User: The target is a HicB-like antitoxin of toxin-antitoxin system domain-containing protein from Paenibacillus.

Target sequence: MKNELEMLVMFEEDRAEQNVTAYIPYLKLGAHGDTIEEARINAMDLVEIEIENGCLKDVGIQDDARIEILHINSVQLAVMFENEMESVEVTAYIPALRLGVRGNTTEEARALAIELVRIELTKQKAELTEGKVVFDKLRVLTPQ

Starting minibinder sequence: GPKSVTVYMVFKGRKVTARVYDNETGELLKVFPDLSYDEARKRAREFVEENDLKLKGFRLDFE

Folding the sequences together gives this model.
Amino acid sequence: MKNELEMLVMFEEDRAEQNVTAYIPYLKLGAHGDTIEEARINAMDLVEIEIENGCLKDVGIQDDARIEILHINSVQLAVMFENEMESVEVTAYIPALRLGVRGNTTEEARALAIELVRIELTKQKAELTEGKVVFDKLRVLTPQ
Amino acid sequence: GPKSVTVYMVFKGRKVTARVYDNETGELLKVFPDLSYDEARKRAREFVEENDLKLKGFRLDFE
Repeated sequence: MKNELEMLVMFEEDRAEQNVTAYIPYLKLGAHGDTIEEARINAMDLVEIEIENGCLKDVGIQDDARIEILHINSVQLAVMFENEMESVEVTAYIPALRLGVRGNTTEEARALAIELVRIELTKQKAELTEGKVVFDKLRVLTPQ
Repeated sequence: GPKSVTVYMVFKGRKVTARVYDNETGELLKVFPDLSYDEARKRAREFVEENDLKLKGFRLDFE
């Protein structure tokens, strides 16, 4: 009997180096590649290693990564929230600004993120990353 | 084989400190403090390449 695991992955392009990162919130770990496909393959390898080592169970698998769209000053920005593994704290990452914060709750992290985004948007018309951010799914076969 | 490392990208707002750790010993090998994300990423990658390290992966961390 085969099992297939689906995981959220966030791809980010590095404009300066034309490299791609693939970050997997479920593992709190990411990989690099020269293209999206290479980054995806390398991320798949990370997942397979973690499954083989049983580390997914040890990571306390949390299906808590959450994507929201923030609307601030007529700009729409994706934010990825994650729960910390061993606390009630929540992190918020906004890829378009390469901006991250931590709060004691999702509401606090969101409020802190919004505050910082407003500051950044007033500082000379914040330069949003022209590179793409793509949220996608990785599908990985699990051993029986 | 090459020494295995993990890179922690530690955010404080838009400033990032990259920390490179030896996966076997837990030793902090290098720090690139208070850079933009793109610059911290570049510096960490260059360090990994210049020292023939095996990058296991990177982590995002937040202050």

Reply: All structures and binding outcomes here come from computation, not measurement.

User: What does R45L+F62L do to the starting binder?

Reply: The modelled interaction gets weaker. The changes remove a charge from the binder's first helix and an aromatic ring from its fourth strand. Neither version has a reliable placement on the target, so contacts cannot explain the result. The starting sequence remains the current lead.

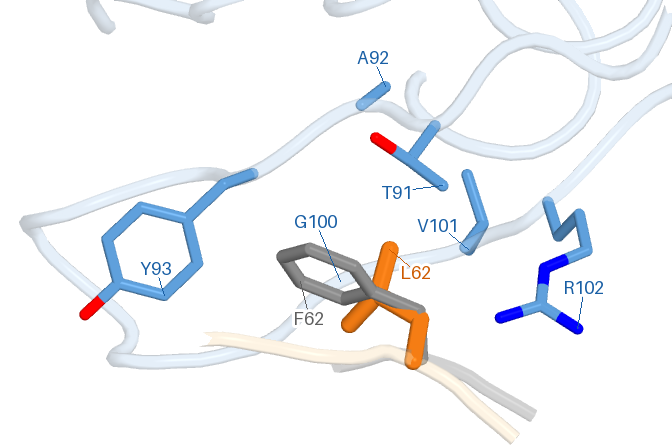
F62L near the target's T91, Y93 and V101, with the old side chain gray, the new one orange and target residues blue. The close-ups each come from a single predicted structure, whose polar contacts are dashed; the discussion ignores those that don't recur across predictions.

User: And R14I+F58Y?

Reply: This pair is expected to enhance affinity, and it becomes the current lead. The binder now takes up a defined position. Its loop residue I14 rests against the target's L99 and E120. On its fourth strand, Y58 lies over the target's T21, G30 and A31, hydrogen-bonding to T21 and pairing backbones with G30. Isoleucine plausibly suits the greasy L99, while tyrosine adds a hydrogen-bonding hydroxyl, but their contributions cannot be separated here.

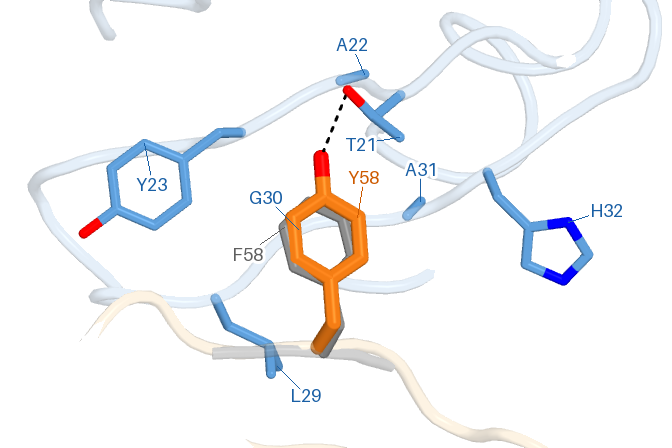
F58Y with the target's T21, Y23, G30 and A31.

User: What happens if R41M is added?

Reply: The modelled interaction gets stronger, so M41 joins the current lead. In the binder's first helix, arginine only grazes the target's N19, V20, T21 and H32, whereas methionine settles against H32. The binder's R45 also gains contact with that histidine, and its Y58 with the target's Y23. A flexible, uncharged side chain probably lets this area fit more closely.

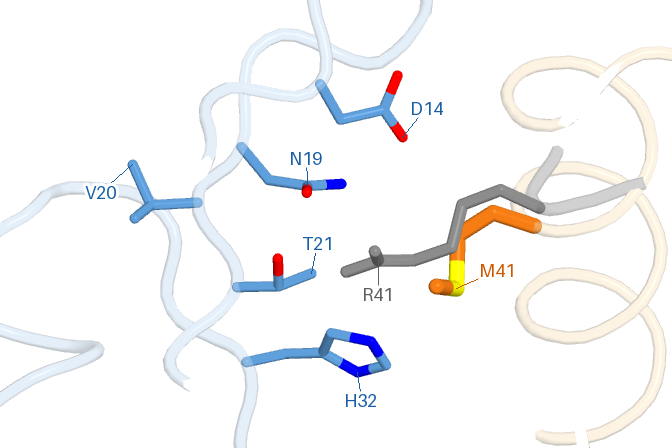
R41M beside the target's N19, T21 and H32.

User: How does G13V+I14N fare?

Reply: It is expected to reduce affinity and is not kept. The binder's G13 shares a backbone hydrogen bond with the target's G100, which is lost with valine. Polar N14 only skims the target's L99, E120 and K123, giving up isoleucine's close fit. Either loss could matter, and new contacts from the binder's D38 and R59 do not appear to compensate.

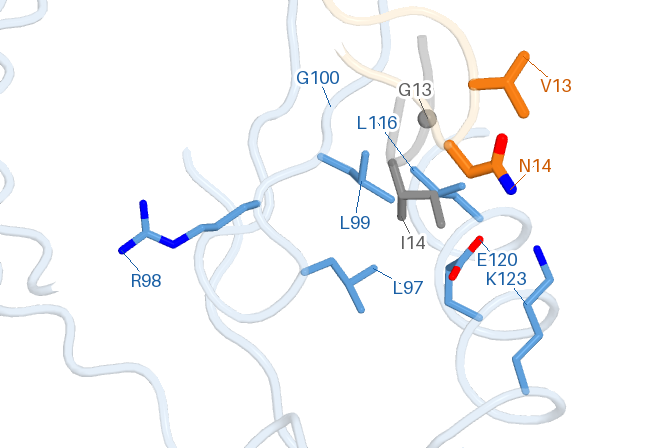
G13V+I14N near the target's L99, G100 and E120.

User: What about Y37E+E63D?

Reply: The modelled interaction gets much weaker, and the binder no longer has a reliable placement. In the current lead, Y37 on the first helix leans on the target's R98, while the terminal E63 hardly reaches the target's R102. Replacing the ring with an acid seems the likelier cause, though neither change is isolated.

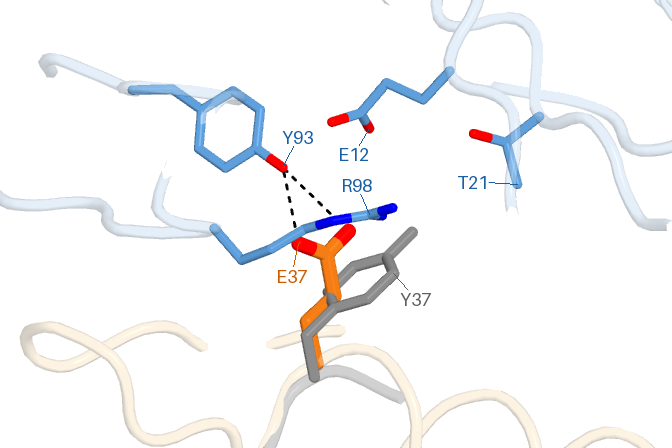
Y37E with the target's E12, T21 and R98.

User: How about K12R+K56R?

Reply: Together they are expected to reduce affinity, so the current lead stays. Binder position 12, on the first strand, just brushes the target's G100 with either residue. In a binder loop, K56 has slight contact with the target's L29 and L46, while R56 forms a salt bridge with the target's E50. The contacts do not explain the decline, and a new salt bridge evidently guarantees nothing.

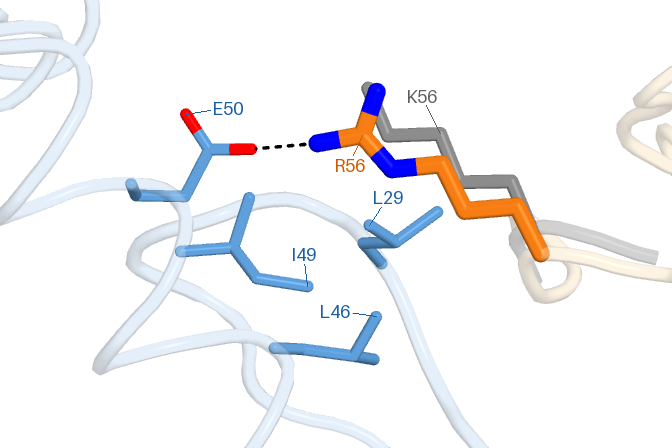
K56R near the target's L29, L46 and E50.

User: What does Y37F+Y58F do?

Reply: The modelled interaction weakens sharply, and both tyrosines stay. The binder's F37 still meets the target's R98, and its F58 keeps the ring contacts and the backbone bond to the target's G30. What disappears is the hydrogen bond from position 58 to the target's T21. That suggests a valuable hydroxyl, although both positions lose one here.

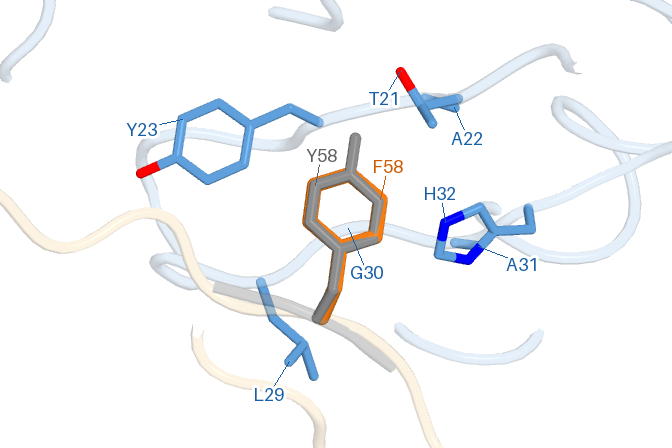
Y58F with the target's T21, Y23, G30 and H32.

User: And Y37K alone?

Reply: It is expected to reduce affinity, leaving the current lead unchanged. Like tyrosine, lysine lies against the target's R98, and it adds a salt bridge to the target's E12 and a hydrogen bond to T21. However, it also puts a positive charge near R98. The binder's F11 loses the target's L99, and its Y58 loses H32. These costs may offset the new bonds in this design.

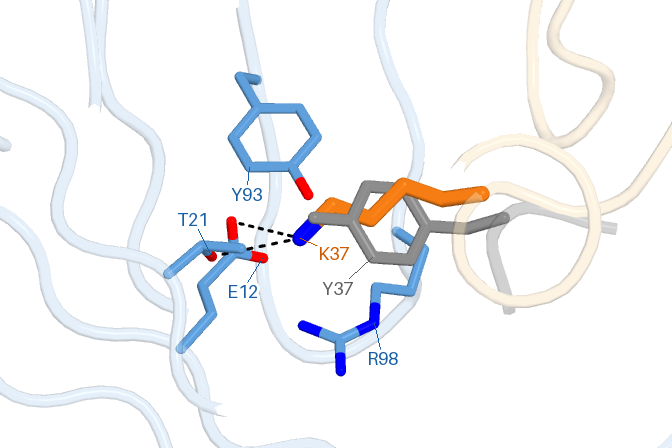
Y37K among the target's E12, T21 and R98.

User: What is predicted for I14K+Y37H?

Reply: The modelled interaction gets far weaker, so neither change is kept. The binder's K14 retains contact with the target's L99 and E120 and adds a hydrogen bond to the L97 backbone. Its H37 stays against the target's R98 and hydrogen-bonds to it. The binder's M41 loses the target's H32, but the contacts do not readily account for so large a drop.

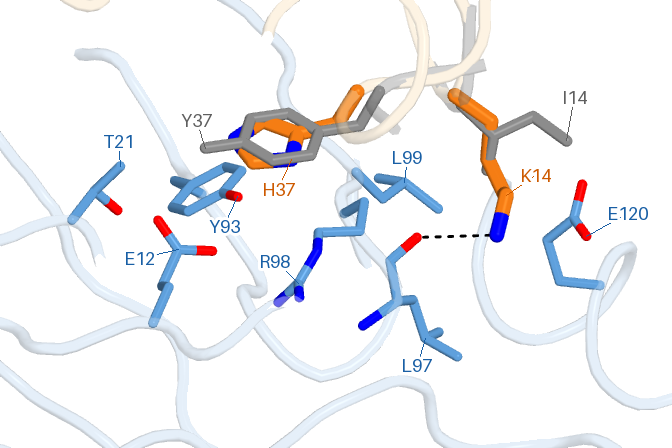
I14K+Y37H with the target's L97, R98, L99 and E120.

User: How does I14Y+E63W compare?

Reply: Affinity is expected to fall below that of the current lead. The binder's Y14 keeps isoleucine's contacts with the target's L99 and E120 and also reaches L116. Its W63, like the glutamate before it, scarcely meets the target's R102. The extra bulk brings no predicted benefit, and the contacts give no clear reason for the decline.

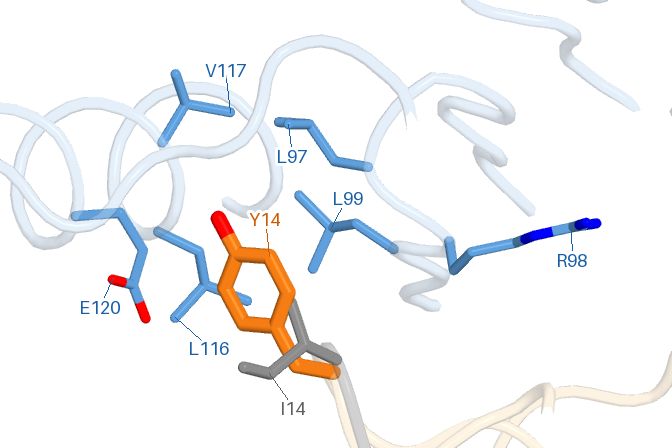
I14Y beside the target's L99, L116 and E120.

User: What about R59Y+E63S?

Reply: This design is expected to reduce affinity greatly and is set aside. On the binder's fourth strand, R59 rests on the target's K28 and hydrogen-bonds to its backbone. Tyrosine touches the target's K28 and L29 but lacks that bond, and the binder's L60 loses the target's Y93. S63 remains marginal near the target's R102, so I suspect position 59, without being able to isolate it.

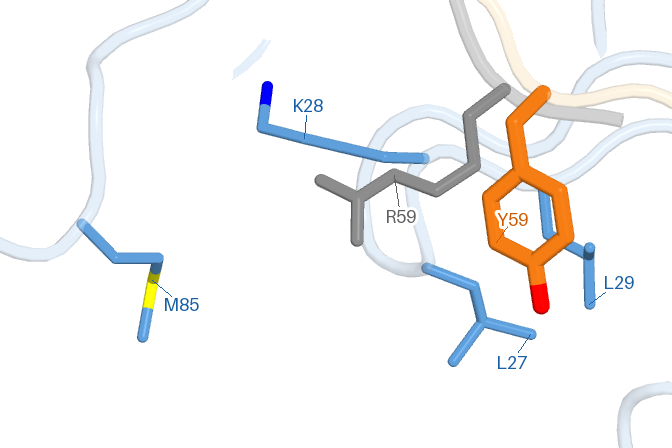
R59Y near the target's K28 and L29.

User: What does K12R do by itself?

Reply: The modelled interaction is essentially unchanged, and the current lead stays. Both side chains are long and positive, and both make only glancing contact with the target's G100. This hints that K56R accounts for the decline with K12R+K56R, provided the two act independently.

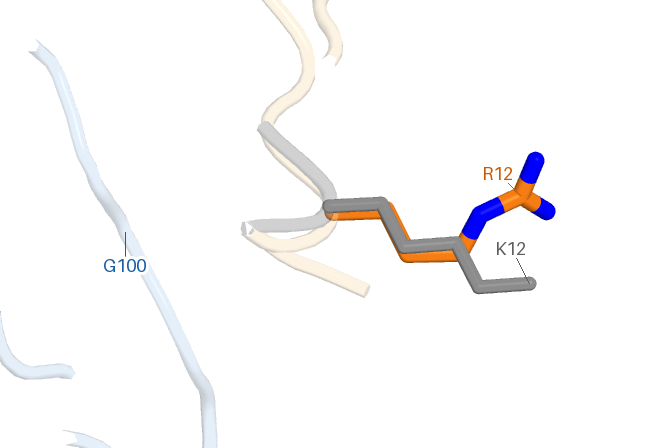
K12R beside the target's G100.

User: And F11Y+I14W?

Reply: The modelled interaction becomes much weaker, with no dependable binding position. In the current lead, F11 on the first strand nestles against the target's Y93, R98, L99 and G100, and I14 shares L99. Both replacements are larger, so crowding is plausible, but either could be responsible.

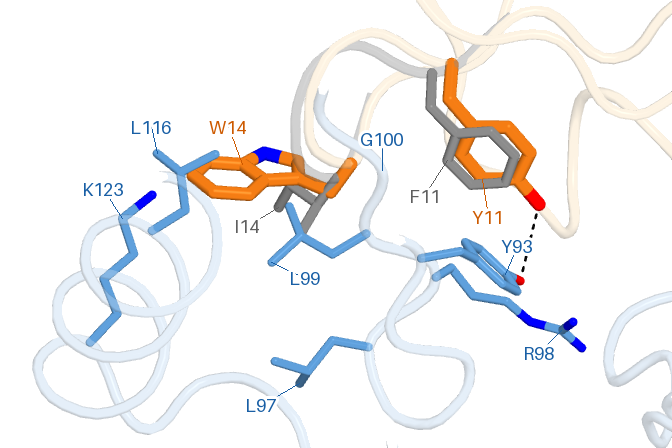
F11Y+I14W with the target's Y93, R98, L99 and G100.

User: What happens with L60D?

Reply: It is expected to reduce affinity severely, and the binder loses its defined placement. L60, on the binder's fourth strand, sits against the rings of the target's Y23 and Y93. Aspartate is shorter and charged, probably a poor match for that aromatic surface.

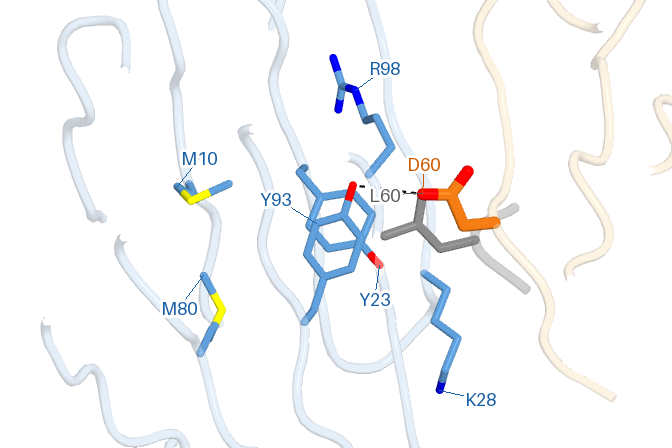
L60D near the target's Y23 and Y93.

User: And L60I?

Reply: Here too the modelled interaction gets far weaker, with no reliable placement, so leucine stays. Isoleucine is just as large and hydrophobic but branches closer to the backbone. Together with L60D, this suggests that fitting against the target's Y23 and Y93 depends on shape as well as nonpolar character.

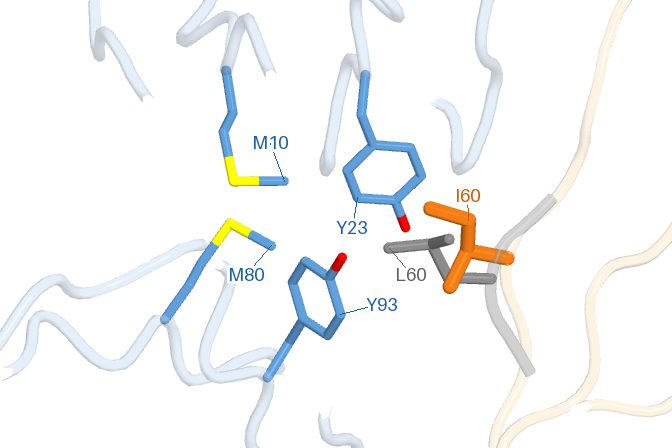
L60I near the target's Y23 and Y93.

User: How does F11V fare?

Reply: A large loss of affinity is expected, so F11 remains. Valine keeps contact with the target's G100 but no longer reaches Y93, R98 or L99. The binder's Y58 also loses the target's A31, and its F62 loses V101. The phenyl ring apparently fills space that valine cannot and may help seat the binder's fourth strand.

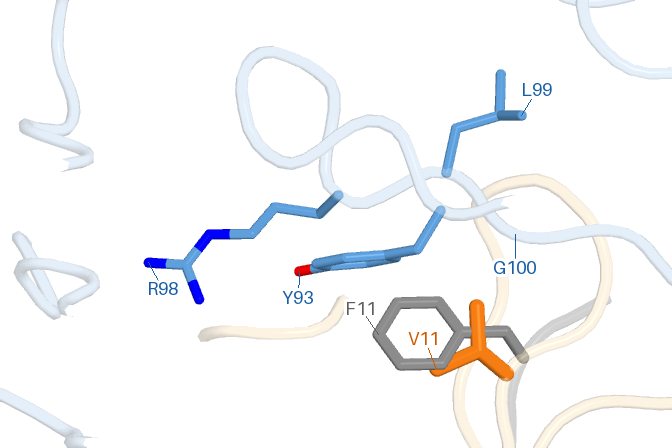
F11V with the target's Y93, R98, L99 and G100.

User: What about Y37F+E63V?

Reply: The modelled interaction gets weaker, and the current lead holds. The binder's F37 preserves contact with the target's R98, V63 only skims the target's V101 and R102, and the binder's D38 gains a salt bridge to R98. These contacts do not explain the loss. It is milder than with Y37F+Y58F, which supports a role for the binder's Y58 hydroxyl.

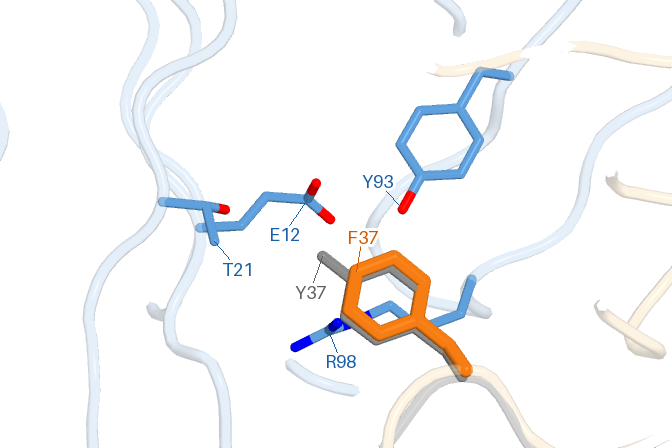
Y37F with the target's E12, T21 and R98.

User: What does K12R+Y37K do?

Reply: The combination is expected to enhance affinity and becomes the current lead. The binder's R12 still just brushes the target's G100. Compared with tyrosine, its K37 again adds a salt bridge to the target's E12 and a hydrogen bond to T21, now also lying against T21, while remaining near the like-charged R98. The binder's D38 bridges to R98, perhaps easing that repulsion, and gains contact with the target's D14 and N19. Meanwhile, the binder's F11, Y58 and L60 lose the target's L99, H32 and Y93, respectively.

Since K12R alone is neutral and Y37K alone unfavorable, the predicted gain belongs to the pair. The contacts do not reveal how R12 helps.

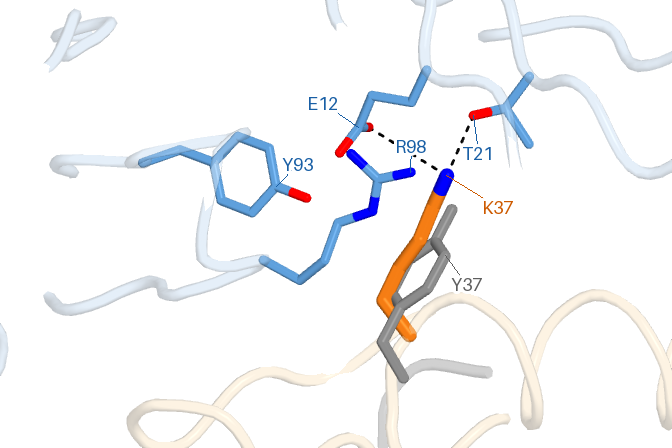
Y37K among the target's E12, T21 and R98.

User: Which design is best overall, and what does this target want?

Reply: The best carries K12R+R14I+Y37K+R41M+F58Y. It has a confidently modelled interface and is expected to have far higher affinity than the start.

Final sequence: GPKSVTVYMVFRGIKVTARVYDNETGELLKVFPDLSKDEAMKRAREFVEENDLKLKGYRLDFE

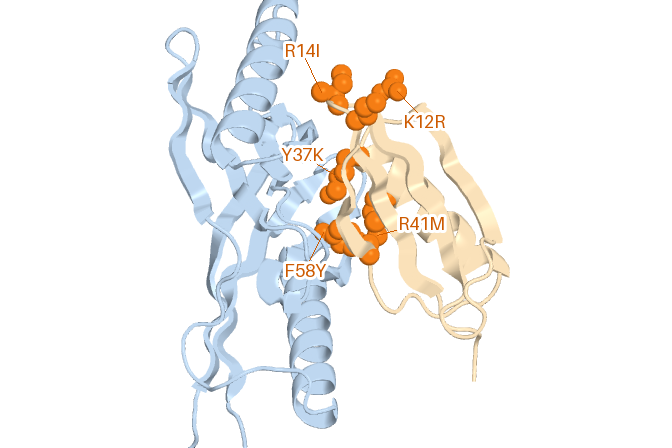
The final complex, with the target pale blue, the binder pale orange and side chains that differ from the start as orange spheres.

The predictions favor well-fitted hydrophobic side chains on the binder: F11 against the target's Y93, R98 and G100, I14 against L99, M41 against H32, and L60 against Y23. The binder's F62, never changed alone, covers the target's T91, Y93 and V101.

They also favor keeping specific hydrogen bonds: the binder's G13 to the target's G100, Y58 to T21 and G30, and R59 to the K28 backbone. The binder's K37 pairs with the target's E12 but is favored only alongside R12. Nearby, the binder's D38, K42 and R45 form salt bridges with the target's R98, E17 and D34, respectively.

The clearest things to avoid in the binder are shrinking F11 and altering the shape or charge of L60. Designs that replace I14 with polar or bulky residues, put an acid at 37, or remove the Y58 hydroxyl are also disfavored, though each carries another change. Extra salt bridges or hydrogen bonds alone do not reliably raise predicted affinity.